# Nanobody variants against a DUF2190 domain-containing protein

The target is a DUF2190 domain-containing protein from Pseudomonadota.

Target sequence: MANPGFIKTYDAGAAITPYTIVKFTGTDFQVIPAAAVGDSLAGVTTEIASNSGERVDVVHSGCAYVQAGGTIAAGDPITTNASGQAVKAAPASGANNNCIGRARQSAVSGDVFEVLLDFFTLQG

Starting nanobody, numbered sequentially along the chain: QVQLQESGGGLVQAGGSLRLSCAASGRTSSIKWMGWFRQAPGKEREFVTAISMKYDLRNYADSVKGRFTISRDNAKNTAYLQMNSLKPEDTAVYYCAGSRRLGPFREEDYDYWGQGTQVTVSS

Co-folded model of the target and the binder:
């Protein structure tokens, strides 16, 4: 089972589904779903969906559940797709993918699975 | 008040299949996730799988991944567990559970419980 470490509350700048990778917007204490591998990734939301303007909890450390947006193997470096879902990071030569950590288990699209959060940038 | 009723348990040979159903009645709109737990003799009850009643999201225990499929029919307030490629190790009482909360992967996250249905897999 996931064992989250540090959780903080933010303002949701858009609607956010459960277990979504979120990014900082540049507005103090605000996050929205991440959409690109270069985004300033903040962490993963919890099981609670939020509407725009509501408060949202973001898991920053430890193990977190996240929704998969593709096929993932245990140990894969994890970044975001366009919908804030976890996908395997596969940066093109010389490109950077910001990663939230590594998969603790395999998954396919639609699965909720564990990631060990440990933010890093992966260069192709 | 929510009541959960399992059905579909029974005896099956190893390699076989069974389909369990869990019908929810009462104040079912409070259920955010439905799931299945199982308890083999002499062991602690363990998580098997769960499905979100609103989103296209589900979770499977590693021991059943690839063999079991959870689904739902919201019009009937029913969750289904299709169990394929059954092994003797799958022998257990299977409990349907419902959660008002949104952390559906631990026993303590579930508020409503069925009485259980026996699944026995012979070798």
């Amino acid at each position: 089972m996931a064992n989250p470490g540090f959780i903080k509350t933010y303002d949701a700048g858009a609607a956010i589904t459960p277990y979504t990778i979120v990014k900082f917007t540049g507005t103090d204490f605000q996050v929205i779903p991440a959409a690109a591998v270069g985004d300033s990734l903040a962490g993963v939301t919890t099981e609670i969906a939020s509407n725009s303007g509501e408060r949202v909890d973001v898991v920053h450390s430890g193990c977190a559940y996240v929704q998969a947006g593709g096929t993932i193997a245990a140990g894969d470096p994890i970044t975001t797709n366009a919908s804030g879902q976890a996908v395997k990071a596969a940066p093109a030569s010389g490109a950077n993918n910001n990663c939230i950590g590594r998969a603790r288990q395999s998954a396919v699209s639609g699965d909720v699975f564990e990631v060990l959060l440990d933010f890093f940038t992966l260069q192709g | 008040q929510v009541q959960l009723q399992e059905s579909g348990g029974g005896l099956v040979q190893a390699g076989g299949s069974l389909r369990l159903s869990c019908a929810a009645s009462g104040r079912t709109s409070s259920i955010k996730w439905m799931g299945w737990f199982r308890q083999a003799p002499g062991k602690e009850r363990e998580f098997v799988t769960a499905i979100s009643m609103k989103y296209d999201l589900r979770n499977y225990a590693d021991s059943v991944k690839g063999r079991f499929t959870i689904s739902r029919d919201n019009a009937k307030n029913t969750a289904y567990l299709q169990m394929n490629s059954l092994k003797p190790e799958d022998t257990a009482v299977y409990y349907c559970a419902g959660s008002r909360r949104l952390g559906p992967f631990r026993e303590e996250d579930y508020d409503y419980w069925g009485q259980g249905t026996q699944v026995t897999v012979s070798s």

All structures and rankings here are computed predictions of binding, not measurements.

## Ser52 to His, Glu108 to Asp

This mutant ranks lower than the starting design, our first reference. Neither Ser52 (CDR2) nor Glu108 (CDR3) has a steady hold on the target, yet the mutant cannot be placed reliably. The contacts do not explain why.

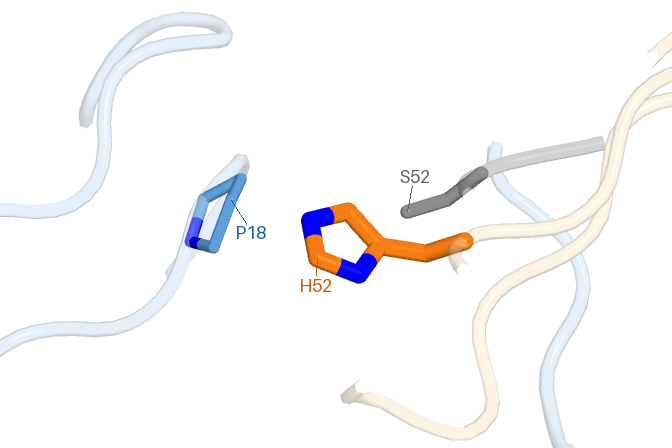
Ser52 to His near target Pro18, with the old side chain gray, the new one orange and target residues blue. In every panel, a dashed line is a polar contact in that particular model; the description keeps to bonds found in a majority of the models.

## Asp56 to Glu, Leu102 to Ile, Phe105 to Asn

The three swaps rank worse, leaving the binding mode uncertain. In the reference, Asp56 only grazes target Gly110, but Leu102 rests against target Glu47 and Ile48, and Phe105 against target Tyr19, Tyr65 and Val112. A small, polar Asn probably fits that aromatic, greasy patch poorly.

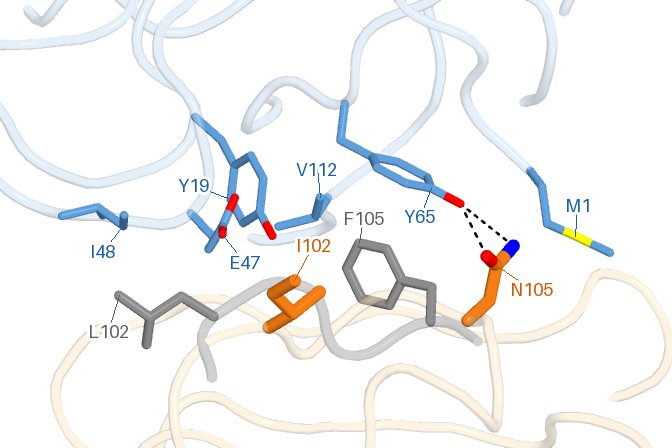
Leu102 to Ile and Phe105 to Asn, with target Tyr19, Glu47, Ile48, Tyr65 and Val112.

## Ser52 to His, Asp56 to Gly, Asp109 to Ser

This combination ranks higher and becomes the reference. His52 now brushes target Pro18, Gly56 still grazes target Gly110, and binder position 109 stays off the interface.

The larger changes are nearby. Binder Arg58 gains a salt bridge to target Asp111 and a hydrogen bond to the backbone of target Ser109. Binder Asn59 settles against target Val112, which Phe105 leaves. Removing Asp56 may ease charge repulsion or free the CDR2 backbone, but no swap can be credited alone.

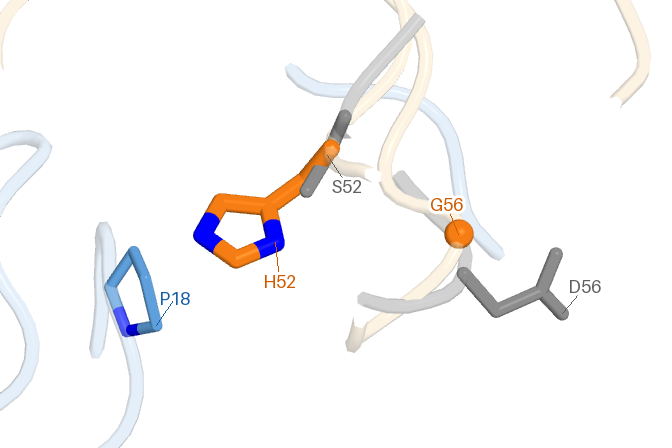
Asp56 to Gly and Ser52 to His, with target Pro18.

## Lys32 to Phe, Ser99 to Gly, Glu108 to Asp

Here the ranking falls. None of these CDR1 and CDR3 positions touches the target consistently, before or after, so the contacts offer no explanation.

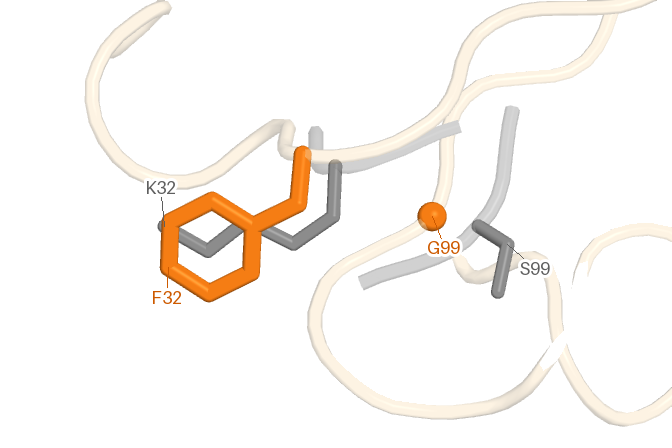
Lys32 to Phe and Ser99 to Gly, with no target residue close enough to draw.

## Arg58 to Tyr, Arg101 to Tyr, Gly103 to Thr

The mutant ranks far lower, with no dependable placement. In the reference, Arg58 pairs its backbone with target Gly110 and Val112 while its positive side chain meets target Asp111. Tyr could keep the backbone bonds but not the salt bridge. Binder Arg101 and Gly103 only skim the region around target Glu47, making Arg58 the likelier loss.

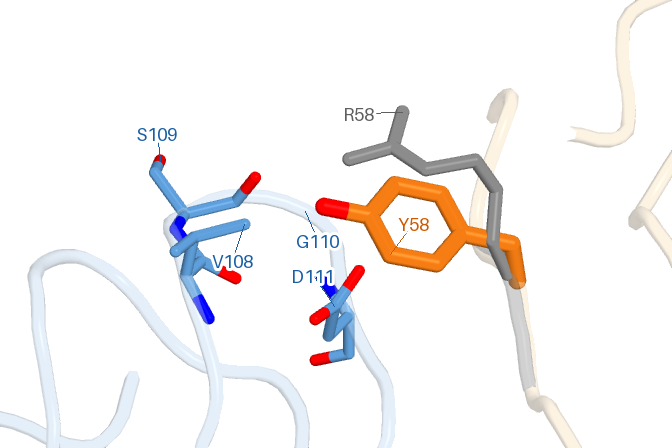
Arg58 to Tyr, laid onto the reference pose, beside target Ser109, Gly110 and Asp111.

## Arg58 to Tyr, Arg101 to Gly, Leu102 to Phe

These swaps also rank far worse, and the pose is unresolved. Both arginines lose their charge again, while a bulkier ring replaces the leucine lying against target Glu47 and Ile48. The repeat casts suspicion on Tyr58 without isolating it.

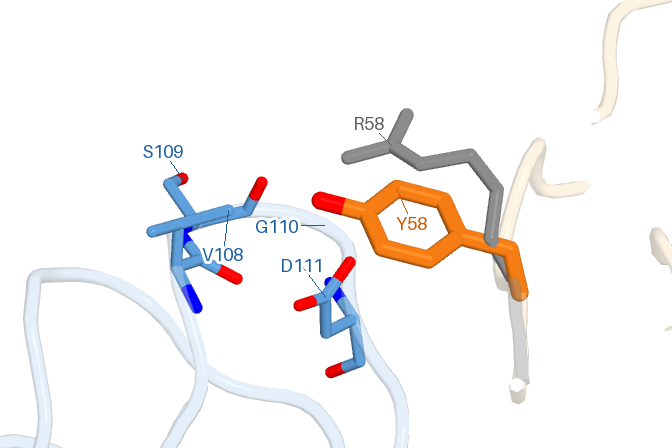
Arg58 to Tyr, overlaid on the reference pose, with target residues Val108 to Asp111.

## Tyr55 to Arg, Leu102 to Pro, Phe105 to Tyr

A steep drop in rank follows, with no trustworthy pose. In the reference, Tyr55 lies across target Thr17, Pro18 and Ala49, an uncharged surface that probably suits a ring better than Arg. In CDR3, Pro102 constrains the backbone, and Tyr105 adds a hydroxyl where Phe meets target Met1 and Tyr65.

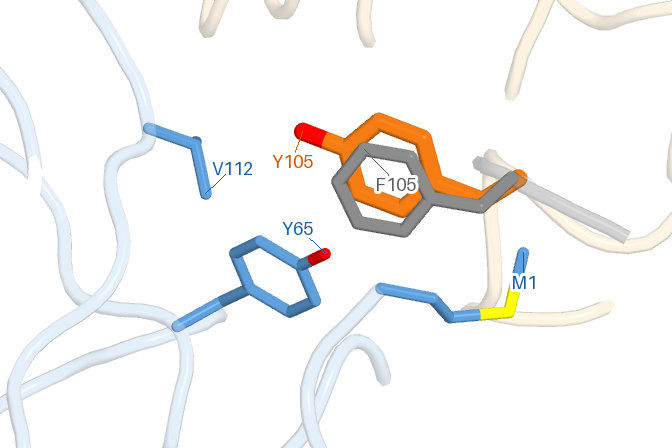
Phe105 to Tyr, laid onto the reference pose, near target Met1, Tyr65 and Val112.

## Leu57 to Ile, Ser109 to Tyr

The pair ranks far lower and cannot be positioned with confidence. Leu57 of CDR2 nestles among target Pro18, Gln67 and Val112. Ile is equally greasy but branches nearer the backbone, which may spoil the fit. Binder Ser109 has no steady contact, though Tyr there could act indirectly.

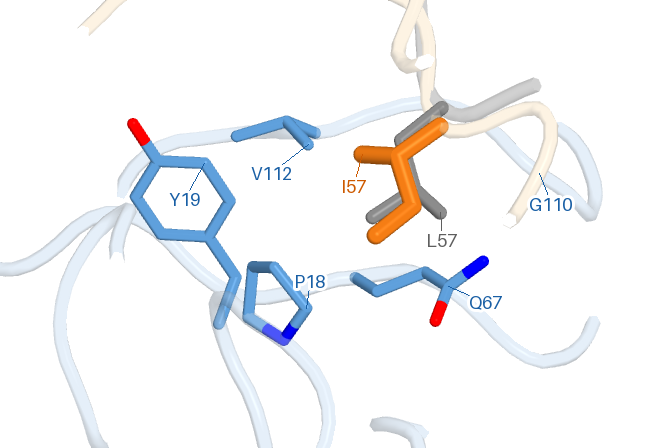
Leu57 to Ile among target Pro18, Gln67 and Val112.

## Arg58 to His, Phe105 to Tyr

This mutant ranks far worse, its placement uncertain. His is shorter than Arg and mostly neutral, so it is an unlikely partner for target Asp111. Tyr105 simultaneously alters the ring next to target Tyr65.

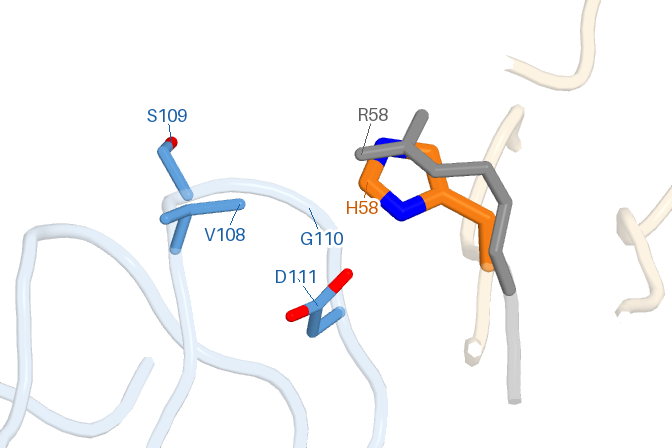
Arg58 to His beside target Ser109, Gly110 and Asp111.

## Arg58 to Gln, Phe105 to Tyr

The rank is again far lower, and no clear pose emerges. Gln can donate hydrogen bonds but has no charge to offer target Asp111. Because this mutant shares Tyr105 with the previous one, the added hydroxyl could also explain both results.

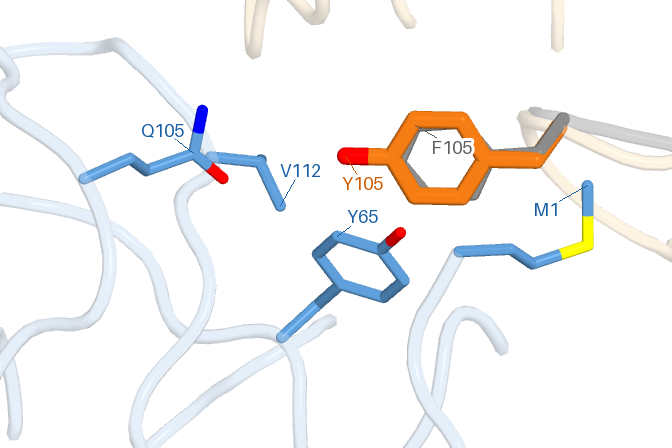
Phe105 to Tyr, overlaid on the reference pose, near target Met1, Tyr65 and Val112.

## Leu57 to Val, Pro104 to Ile

Together these rank far below the reference, without a settled binding mode. Val may be too short to span target Pro18, Gln67 and Val112 as Leu does. Binder Pro104 only brushes target Tyr19, but its rigid ring may help shape CDR3.

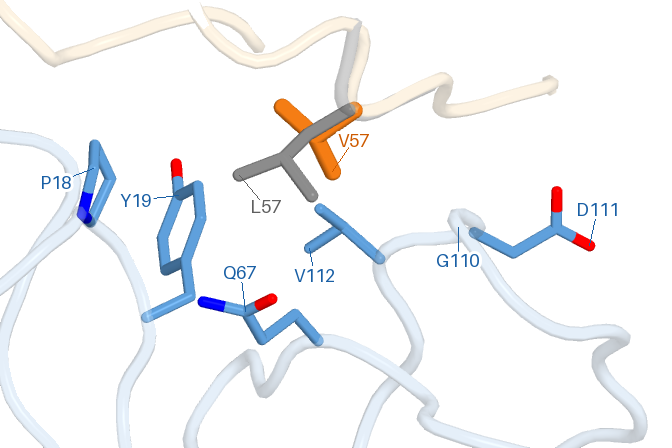
Leu57 to Val, laid onto the reference pose, among target Pro18, Gln67 and Val112.

## Leu57 to Met, Phe105 to Lys

The result ranks far worse, with an unreliable pose. Met57 is hydrophobic but more flexible than Leu, and Lys105 puts a charge where a ring met target Met1 and Tyr65. Ile, Val and Met at position 57 all accompany large drops, suggesting that leucine's shape matters, although each comes with another swap.

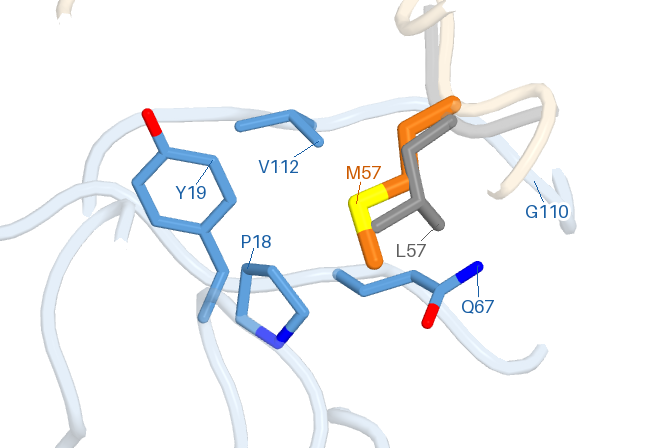
Leu57 to Met among target Pro18, Gln67 and Val112.

## His52 to Arg, Tyr110 to Ile

This pair ranks much lower and has no convincing placement. His52 makes only glancing contact with target Pro18, and binder Tyr110 makes no steady contact. A long Arg might crowd the interface, but the contacts do not settle the cause.

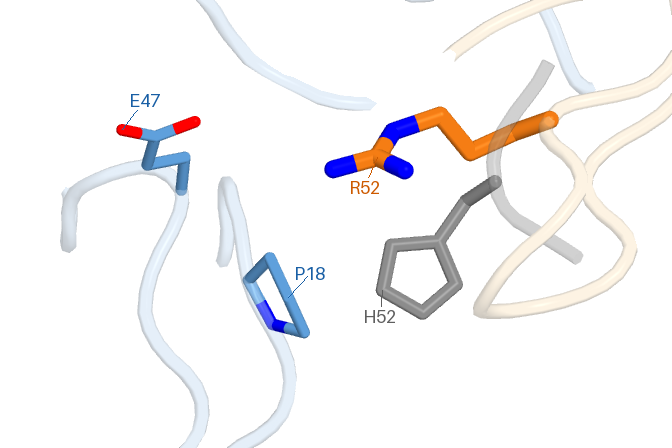
His52 to Arg near target Pro18 and Glu47.

## Ile31 to Thr, Tyr110 to Val

The mutant ranks better and takes over as the reference. Neither position, in CDR1 and CDR3 respectively, holds the target before or after. Elsewhere, binder Arg101 moves against target Glu47 and forms a salt bridge, and Phe105 regains target Tyr19. Meanwhile Asn59 stops resting on target Val112, and Leu102 leaves target Ile48. The swaps may work by letting the loops resettle.

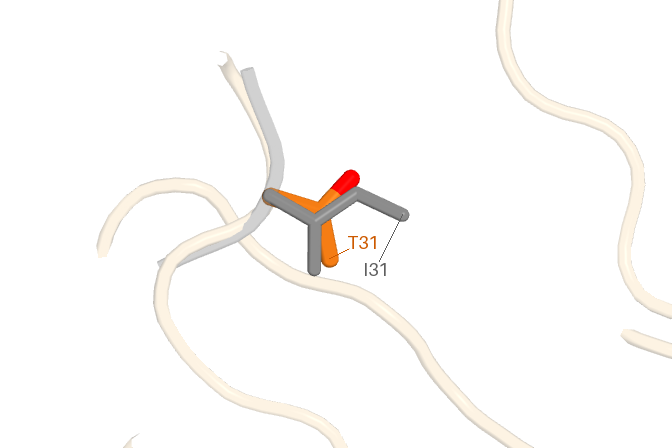
Ile31 to Thr, with no target residue close enough to draw.

## Tyr55 to Phe, Phe105 to Gly

These swaps rank lower. Phe55 keeps target Thr17 and Pro18 but loses Ala49. Gly105 has no side chain and gives up target Tyr19, Tyr65 and Val112, probably the greater cost. Binder Asn59 also loses its hydrogen bond to the target Val112 backbone, and a new salt bridge from binder Arg106 to target Glu47 does not compensate.

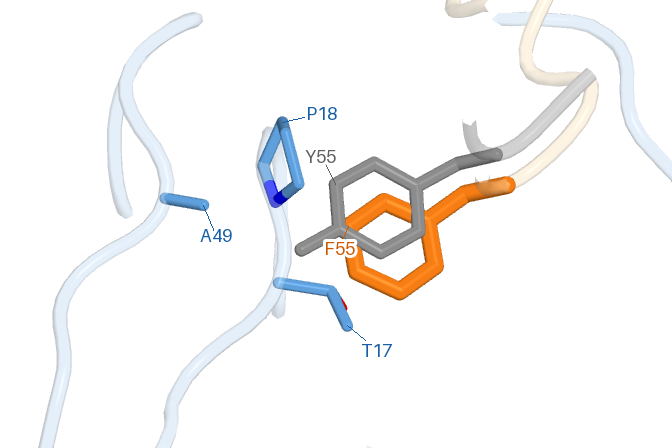
Tyr55 to Phe beside target Thr17, Pro18 and Ala49.

## Arg58 to Tyr, Asn59 to Gly, Gly103 to Ser

The ranking falls sharply, and the pose becomes uncertain. Tyr58 cannot form the salt bridge to target Asp111, and Gly59 lacks the amide with which Asn can reach the target Val112 backbone. Ser103 adds a side chain where Gly skims target Tyr19 and Glu47.

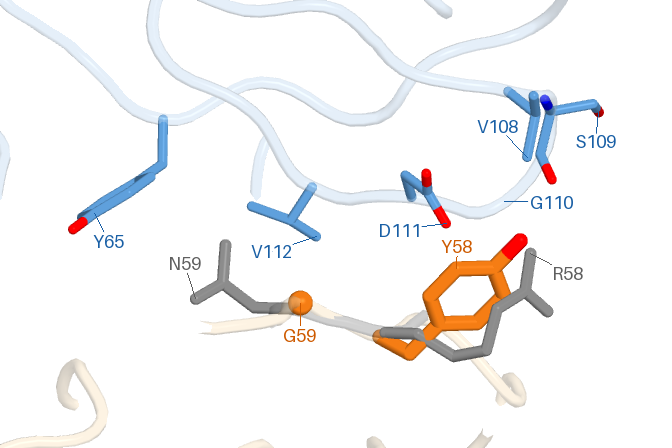
Arg58 to Tyr and Asn59 to Gly, laid onto the reference pose, with target Gly110, Asp111 and Val112.

## Ser99 to Gly, Glu108 to Asp

This mutant ranks higher and is carried forward. Both CDR3 positions remain off the interface. Binder Trp33 now leans on target Glu47, and framework Lys65 gains a further hydrogen bond to target Ser106, while Phe105 loses target Tyr19. The same swaps ranked worse alongside Lys32 to Phe, but on an earlier reference, so either Phe32 or the background could explain the difference.

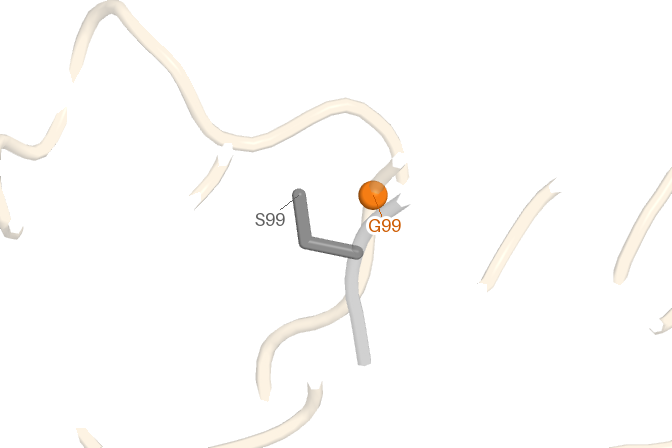
Ser99 to Gly, with no target residue close enough to draw.

## What this target wants from a binder

That last mutant is the best overall and ranks far higher than the start, with a moderately confident predicted interface. It carries Thr31, His52, Gly56, Gly99, Asp108, Ser109 and Val110.

Final sequence: QVQLQESGGGLVQAGGSLRLSCAASGRTSSTKWMGWFRQAPGKEREFVTAIHMKYGLRNYADSVKGRFTISRDNAKNTAYLQMNSLKPEDTAVYYCAGGRRLGPFREDSVDYWGQGTQVTVSS

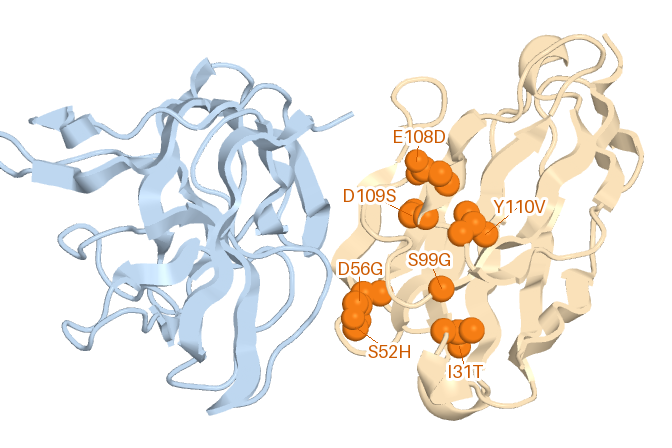
The final complex, with the target pale blue, the binder pale orange and side chains that differ from the start as orange spheres.

In CDR2, the predictions favor a positive Arg58 that reaches target Asp111 while its backbone pairs with target Gly110 and Val112. They favor an aromatic Tyr55 over target Thr17, Pro18 and Ala49, and a hydrophobic Leu57 against target Pro18 and Gln67. Framework Lys65 adds hydrogen bonds to target Ser106.

In CDR3, they favor the nonpolar ring of Phe105 against target Tyr65 and Val112. Binder Trp33, Arg101 and Pro104 gather around target Glu47, the Gly103 backbone hydrogen-bonds to target Tyr19, and Arg106 rests on target Met1.

The predictions argue against removing the charge at binder position 58 or replacing Tyr55, Leu57, Leu102 or Phe105, even conservatively, though none was changed alone. The favored gains come from swaps at or beyond the edge of the interface, which appear to improve how the retained residues meet the target.